User: The target is corrinoid adenosyltransferase from unclassified Candidatus Peregrinibacteria, possibly just one domain of it.

Target sequence: MKISTRKGDKGKTRLGDGKEVFKDDFLVEMLGEIDEFNSRLGEIIALNKWLKKEGILSEIQKKMLIAGAEIAEFKGCKKISAQDLKFLENKIEKLEKKLPELKNFIIPGGSVVSAKLHVARTLCRKIERRIVAIEKKKLAREKRKSAINKNLIPYFNRLSDLIFLLARESESL

Starting minibinder: MTTKEVIELLERLIAEGYRIVAENKDEREVASANSKAHQYIILYVIARAGGDVPEIERKTEATNAQ

Folding the sequences together gives this model.
């Protein structure tokens, strides 16, 4: 299936006007950043055979779709689970045990892949801040605790840590 | 299409993308469906907010017949 954008006054008016369409501009911006983050992971996978073969980034991409649908409040979607969080934590632990040994195998600093992983990491941290802001906005509006999945913020927090470690590991290769 | 009809179409497209990503073993189809589903989710949020959504070119005869 194909979606065509009809360029013209209607689309320009809505975007430039900002009245009816963008009452939740913040949510749209965040979903766009999740989409960009997912695309950045795809770029890294395409550039690096080892990361493609390992599969961690591909699994994260699948979780980004779940996170995006959940954040959009798509009815009946799965949610980022405690098991998803544990998966990240297990990978982090494994990499942390390896890093001192990898440093002993001196590799010149900074590769393109490492740089792109750091770009992805900073975007991941930006998404985390957006999710925090959405939670505060819903809390203030509904005057009650709760609203978003409690695993979501920690998931993105751990994800940025994992990407940092992957960038360090890629520098040692 | 009405706003309600656009929202319902996007819901089906998101659900289909979600299923393909979860179940399909073809890595290229999974990657394509994942990328498209992110776009559909954004459009879904815009449509629910009353925004103007780009025309959706899907098998319109079959869709409109329903």

All structures and binding effects here are model predictions, so experiments might show otherwise.

In the first step, is putting phenylalanine in place of the binder's Gln39, and lysine in place of Arg58, likely to harm binding?

Reply: No, it is likely neutral, so the starting sequence remains the working design. Gln39, in the second helix, only grazes the target's Asp35, and Arg58, in the third, makes no lasting contact. Neither replacement engages the target, although the binder shifts position.

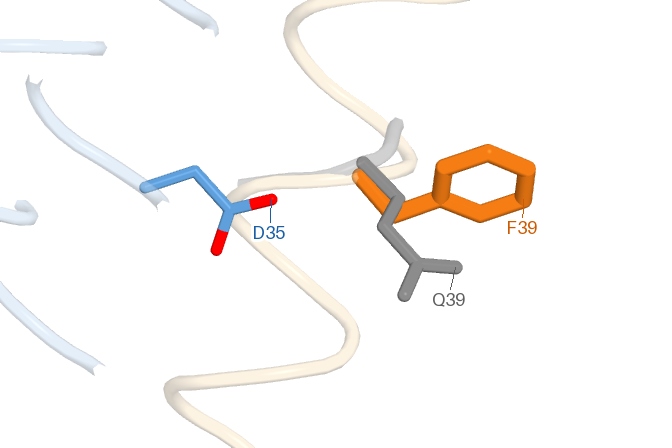
Phenylalanine in place of Gln39 near the target's Asp35, with the old side chain gray, the new one orange and target residues blue. Dashes in these pictures mark polar contacts in a single prediction; only those that persist from model to model count as bonds in the text.

User: With asparagine in place of Tyr44 and phenylalanine in place of Ile56, is the binder predicted to bind more strongly?

Reply: No, it appears to bind far more weakly, and both changes are dropped. Tyr44, in the second helix, rests against the target's Phe74, and Ile56, in the third, against its Ile3. Both contacts vanish and the binder moves. Losing nonpolar packing probably hurts, though the two effects cannot be separated.

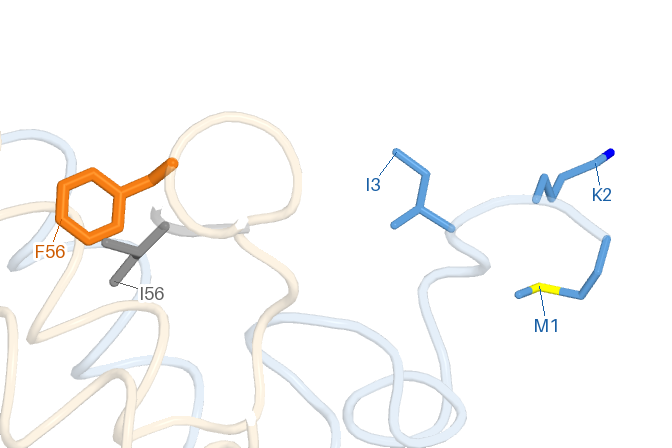
Phenylalanine in place of Ile56, with the target's Met1, Lys2 and Ile3.

User: Suppose lysine were in place of Val45 and isoleucine in place of Arg58. Would this become a poorer binder?

Reply: Yes, a much poorer one by prediction, so neither stays. Val45, in the second helix, sits against the target's Leu27, Leu31 and Ala72. Lysine keeps these neighbors and adds salt bridges to Asp24 and Glu73, but burying a charge on this greasy patch may cost more than they repay. The binder's Asn34 and Arg48 also lose hydrogen bonds. Position 58 still touches nothing, though its change could contribute.

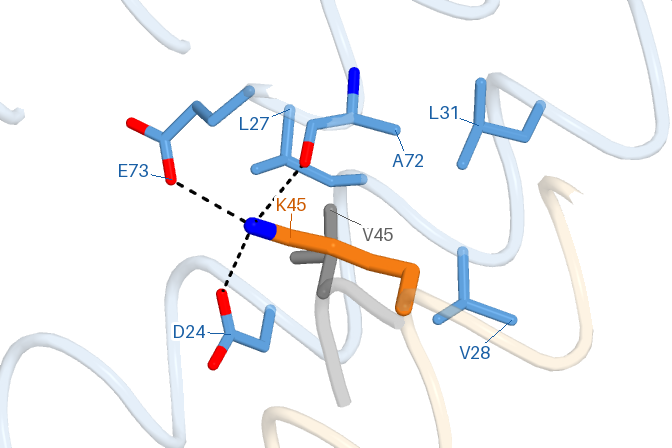
Lysine in place of Val45, with the target's Asp24, Leu27, Val28, Leu31, Ala72 and Glu73.

User: Tell me whether asparagine in place of Tyr18 leaves binding better or worse than in the working design.

Reply: Neither; predicted binding looks about equal, and tyrosine stays. From the first helix, it lies against the target's Ile66 and Lys78 and hydrogen-bonds to the Lys78 backbone. Asparagine merely brushes Leu65 and Phe74 as the binder shifts, which suggests the tyrosine's contacts are dispensable.

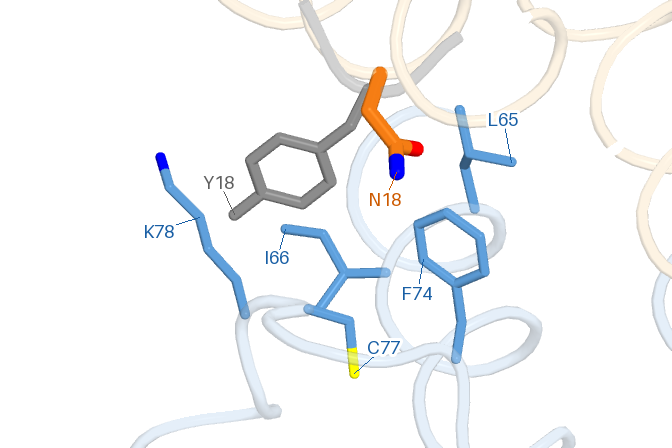
Asparagine in place of Tyr18, with the target's Leu65, Ile66, Phe74 and Lys78.

User: Is leucine in place of Tyr18 likely to be harmful?

Reply: No, it is likely beneficial, and Leu18 enters the working design. The binder repositions, and leucine trades the tyrosine's contacts for the target's Leu65, Ala69 and Phe74. A branched nonpolar side chain plausibly fills this hydrophobic patch better than bulky tyrosine or small, polar asparagine.

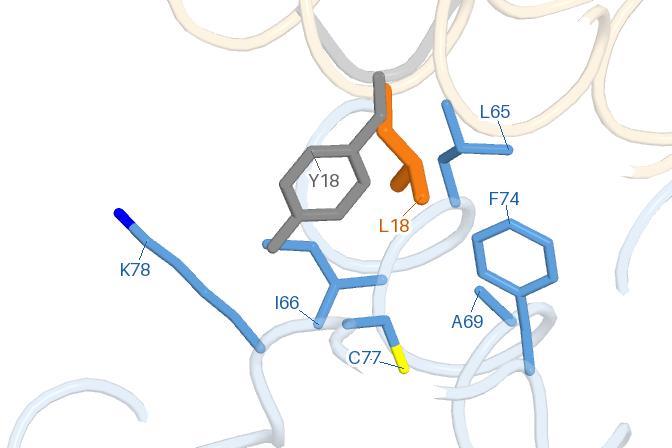
Leucine in place of Tyr18, with the target's Leu65, Ile66, Ala69, Phe74 and Lys78.

User: Is the variant with tyrosine in place of Ile41 predicted to bind more strongly?

Reply: No, it appears much weaker, so isoleucine stays. Ile41, in the second helix, nestles against the target's Leu31, Gly68 and Ala69. Tyrosine also reaches Leu65 and Ala72 and hydrogen-bonds to the Leu65 backbone, but the binder is displaced. The ring is probably too large for the shallow hollow over glycine and alanine.

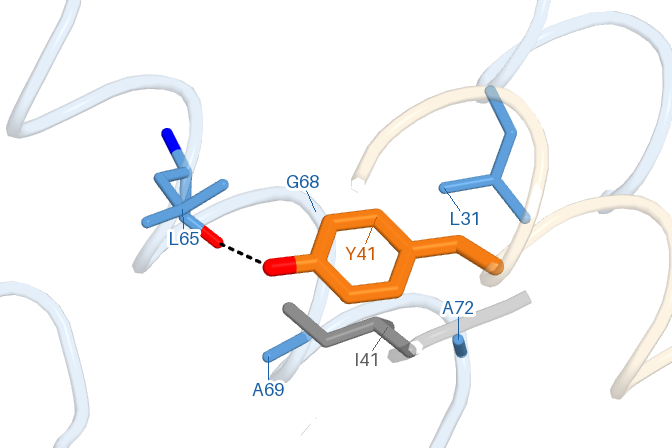
Tyrosine in place of Ile41, with the target's Leu31, Leu65, Gly68, Ala69 and Ala72.

User: Suppose the second helix had leucine in place of Ala37 and glutamate in place of Arg48. Would the binder be poorer?

Reply: Yes, it is predicted to be far poorer, and the pair is discarded. Leucine meets the target's Leu65 as alanine does, while glutamate loses arginine's hydrogen bond to the backbone of the target's Ala72. The binder shifts, and its Leu18 leaves the target's Ala69. Crowding, the lost bond or both could be responsible.

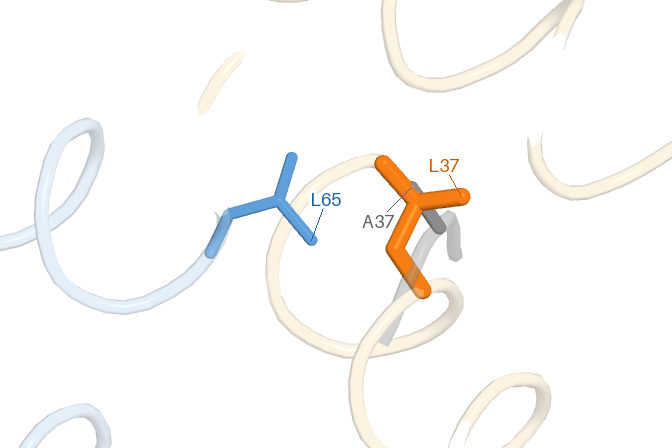
Leucine in place of Ala37, beside the target's Leu65.

User: Does valine in place of Ala37, with glutamine in place of Arg48, leave binding better or worse?

Reply: Much worse, the predictions say, so Ala37 and Arg48 remain. Valine still touches the target's Leu65, and glutamine also misses the Ala72 backbone. Since glutamine is neutral, glutamate's negative charge cannot explain both results. Each pair enlarges position 37 and removes the arginine, so the cause stays unresolved.

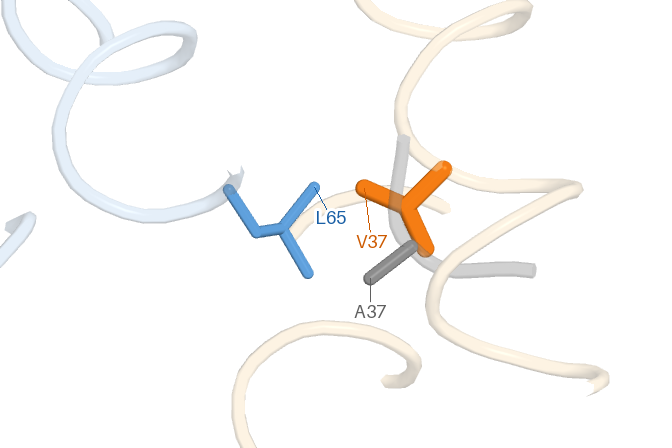
Valine in place of Ala37, beside the target's Leu65.

User: Is phenylalanine in place of Glu11, together with arginine in place of Asn34, likely to harm binding?

Reply: Yes, it is likely harmful, and neither is kept. Position 11, in the first helix, touches the target's Phe74 either way. Asn34, in the second, lies against the target's Leu65 and hydrogen-bonds to the Gln61 backbone. Arginine bonds to the Gln61 side chain instead, perhaps a looser anchor, but neither change is isolated.

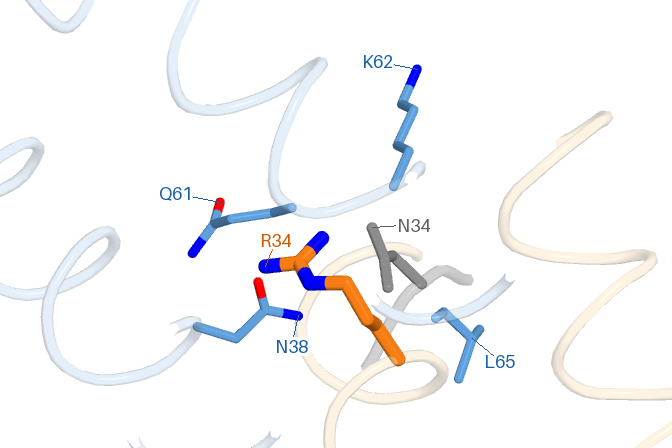
Arginine in place of Asn34, with the target's Asn38, Gln61, Lys62 and Leu65.

User: Is binding predicted to be stronger with histidine in place of Ile14?

Reply: No, it looks far weaker, and Ile14 stays. Both side chains touch the target's Phe74 from the first helix, but with histidine the binder moves and its Leu18 loses the target's Ala69 and Phe74. A polar ring seems to disrupt this hydrophobic cluster, and a new salt bridge from the binder's Glu27 to the target's Lys52 does not compensate.

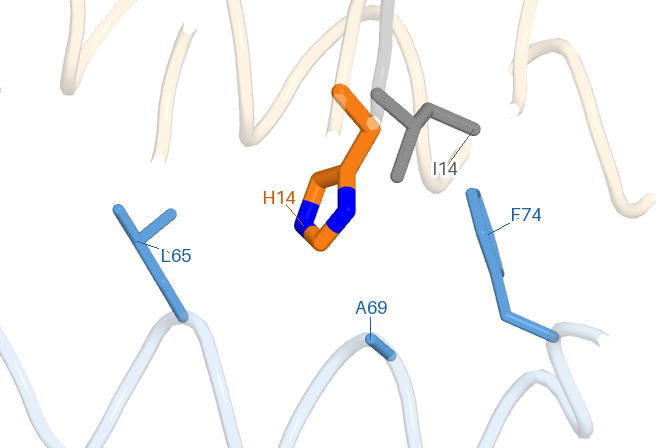
Histidine in place of Ile14, with the target's Leu65, Ala69 and Phe74.

User: Suppose serine were in place of Asn24 and isoleucine in place of Thr63. Would this be a poorer binder?

Reply: No, it is predicted to be a better one, and both join the working design. Position 24 lies in a binder loop and position 63 in the third helix. Neither holds onto the target before or after, so contacts do not explain the gain, and neither change can be credited alone.

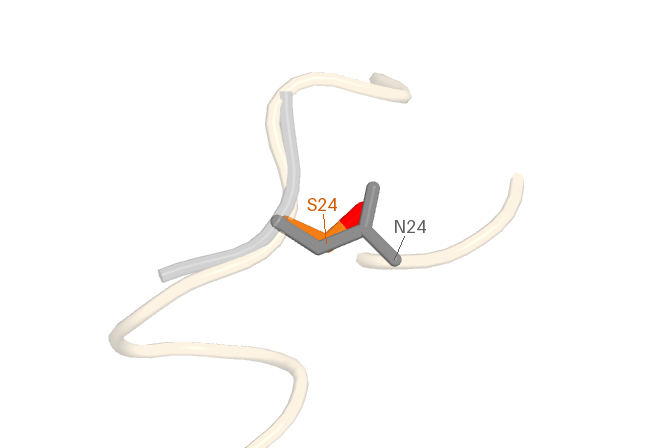
Serine in place of Asn24, with no target residue near enough to be drawn.

User: Tell me whether serine in place of His38, with glycine in place of Ala49, leaves binding better or worse.

Reply: Neither; modelled binding is about equal, and the working design stands. The binder's His38, in the second helix, touches the target's Asp35, Asn38, Met64 and Leu65, whereas serine reaches only Asp35. Further along, glycine loosens Ala49's contact with the target's Asp24. These contacts apparently add little.

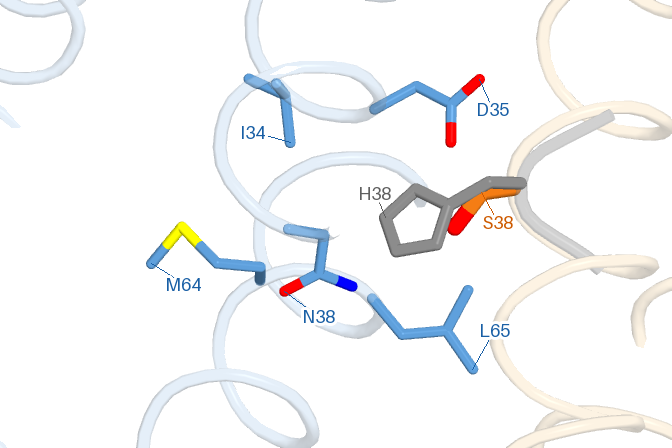
Serine in place of His38, with the target's Asp35, Asn38, Met64 and Leu65.

User: Is leucine in place of His38 likely to be harmful?

Reply: No, it is likely neutral, so histidine stays. Leucine retains the target's Asn38 and Leu65 but gives up Asp35 and Met64. With serine tolerated too, this partly polar site seems undemanding.

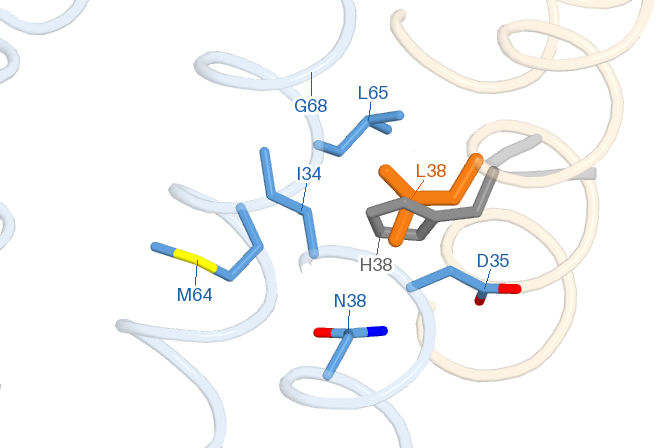
Leucine in place of His38, with the target's Asp35, Asn38, Met64 and Leu65.

User: With tyrosine in place of both Val30 and Asp52, is the binder predicted to bind more strongly?

Reply: No, it appears to bind more weakly, and both are set aside. In the second helix, Tyr30 presses against the target's Lys62, which valine only skims. Position 52, in a loop, has no lasting contact with either side chain. The contacts offer no clear reason for the loss.

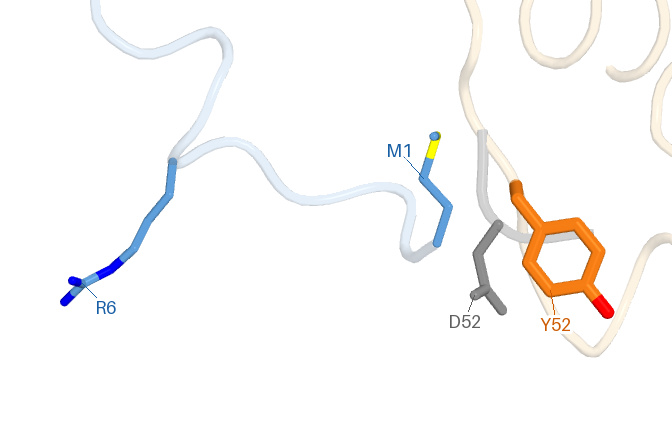
Tyrosine in place of Asp52, with the target's Met1 and Arg6.

User: Suppose only serine were in place of Asp52. Would the binder be poorer?

Reply: No, it is expected to be about as good as before, and Asp52 is retained. Neither residue settles against the target, so the negative charge on this loop seems unnecessary.

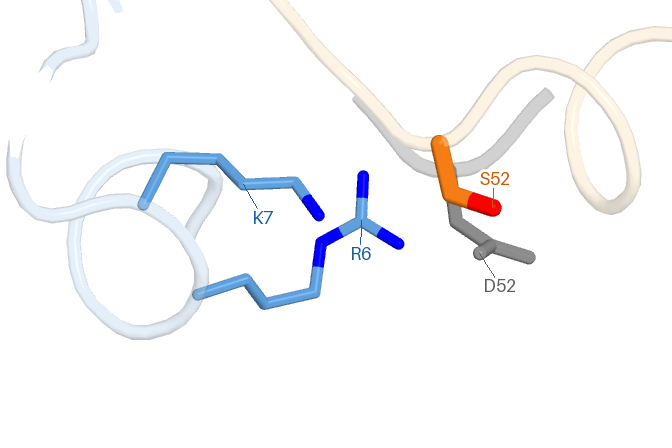
Serine in place of Asp52, with the target's Arg6 and Lys7.

User: Does valine in place of Glu11 leave binding better or worse than in the working design?

Reply: Neither; the two look about equal in the predictions, and glutamate stays. Valine touches the target's Phe74 just as glutamate does, suggesting that this contact needs no charge and gains little from a more hydrophobic side chain.

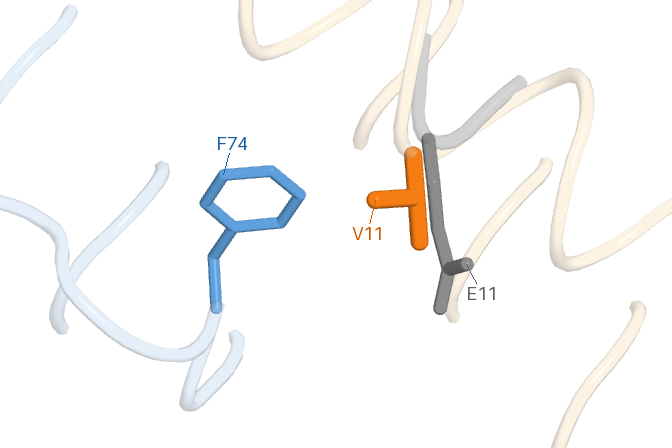
Valine in place of Glu11, beside the target's Phe74.

User: Which design is best overall, and what does this target want from a binder?

Reply: The best carries Leu18, Ser24 and Ile63. It is predicted to bind far better than the starting design, with a confidently modelled interface.

Final sequence: MTTKEVIELLERLIAEGLRIVAESKDEREVASANSKAHQYIILYVIARAGGDVPEIERKTEAINAQ

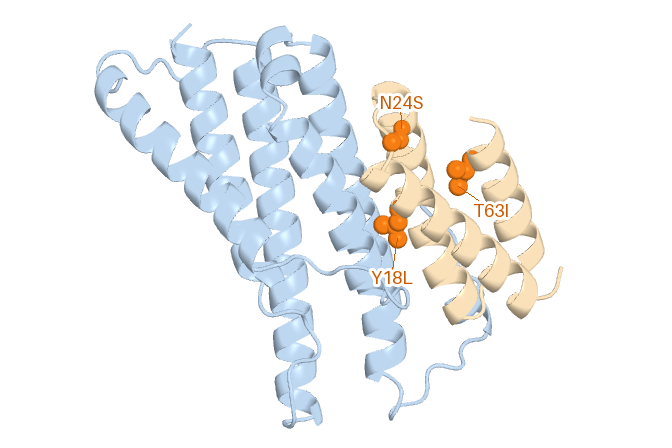
The final complex, with the target pale blue, the binder pale orange and side chains that differ from the start as orange spheres.

The predictions favor medium-sized nonpolar side chains on the target's hydrophobic face. From the binder's first helix, Ile14 meets the target's Phe74, and Leu18 spans Leu65, Ala69 and Phe74. From the second, Ile41 covers the target's Leu31, Gly68 and Ala69, and Val45 covers Leu27, Leu31 and Ala72. The binder's Val21 and Ile42 add packing but are untested.

On the evidence of paired changes only, the predictions also favor a small Ala37, an aromatic Tyr44, and backbone hydrogen bonds from the binder's Asn34 and Arg48 to the target's Gln61 and Ala72. Ser24 and Ile63 appear to help as a pair, while binder positions 11, 38 and 52 tolerate some variety.

They disfavor a bulky ring at binder position 41, a polar ring at 14 and probably a charge at 45, even when these bring new hydrogen bonds or salt bridges.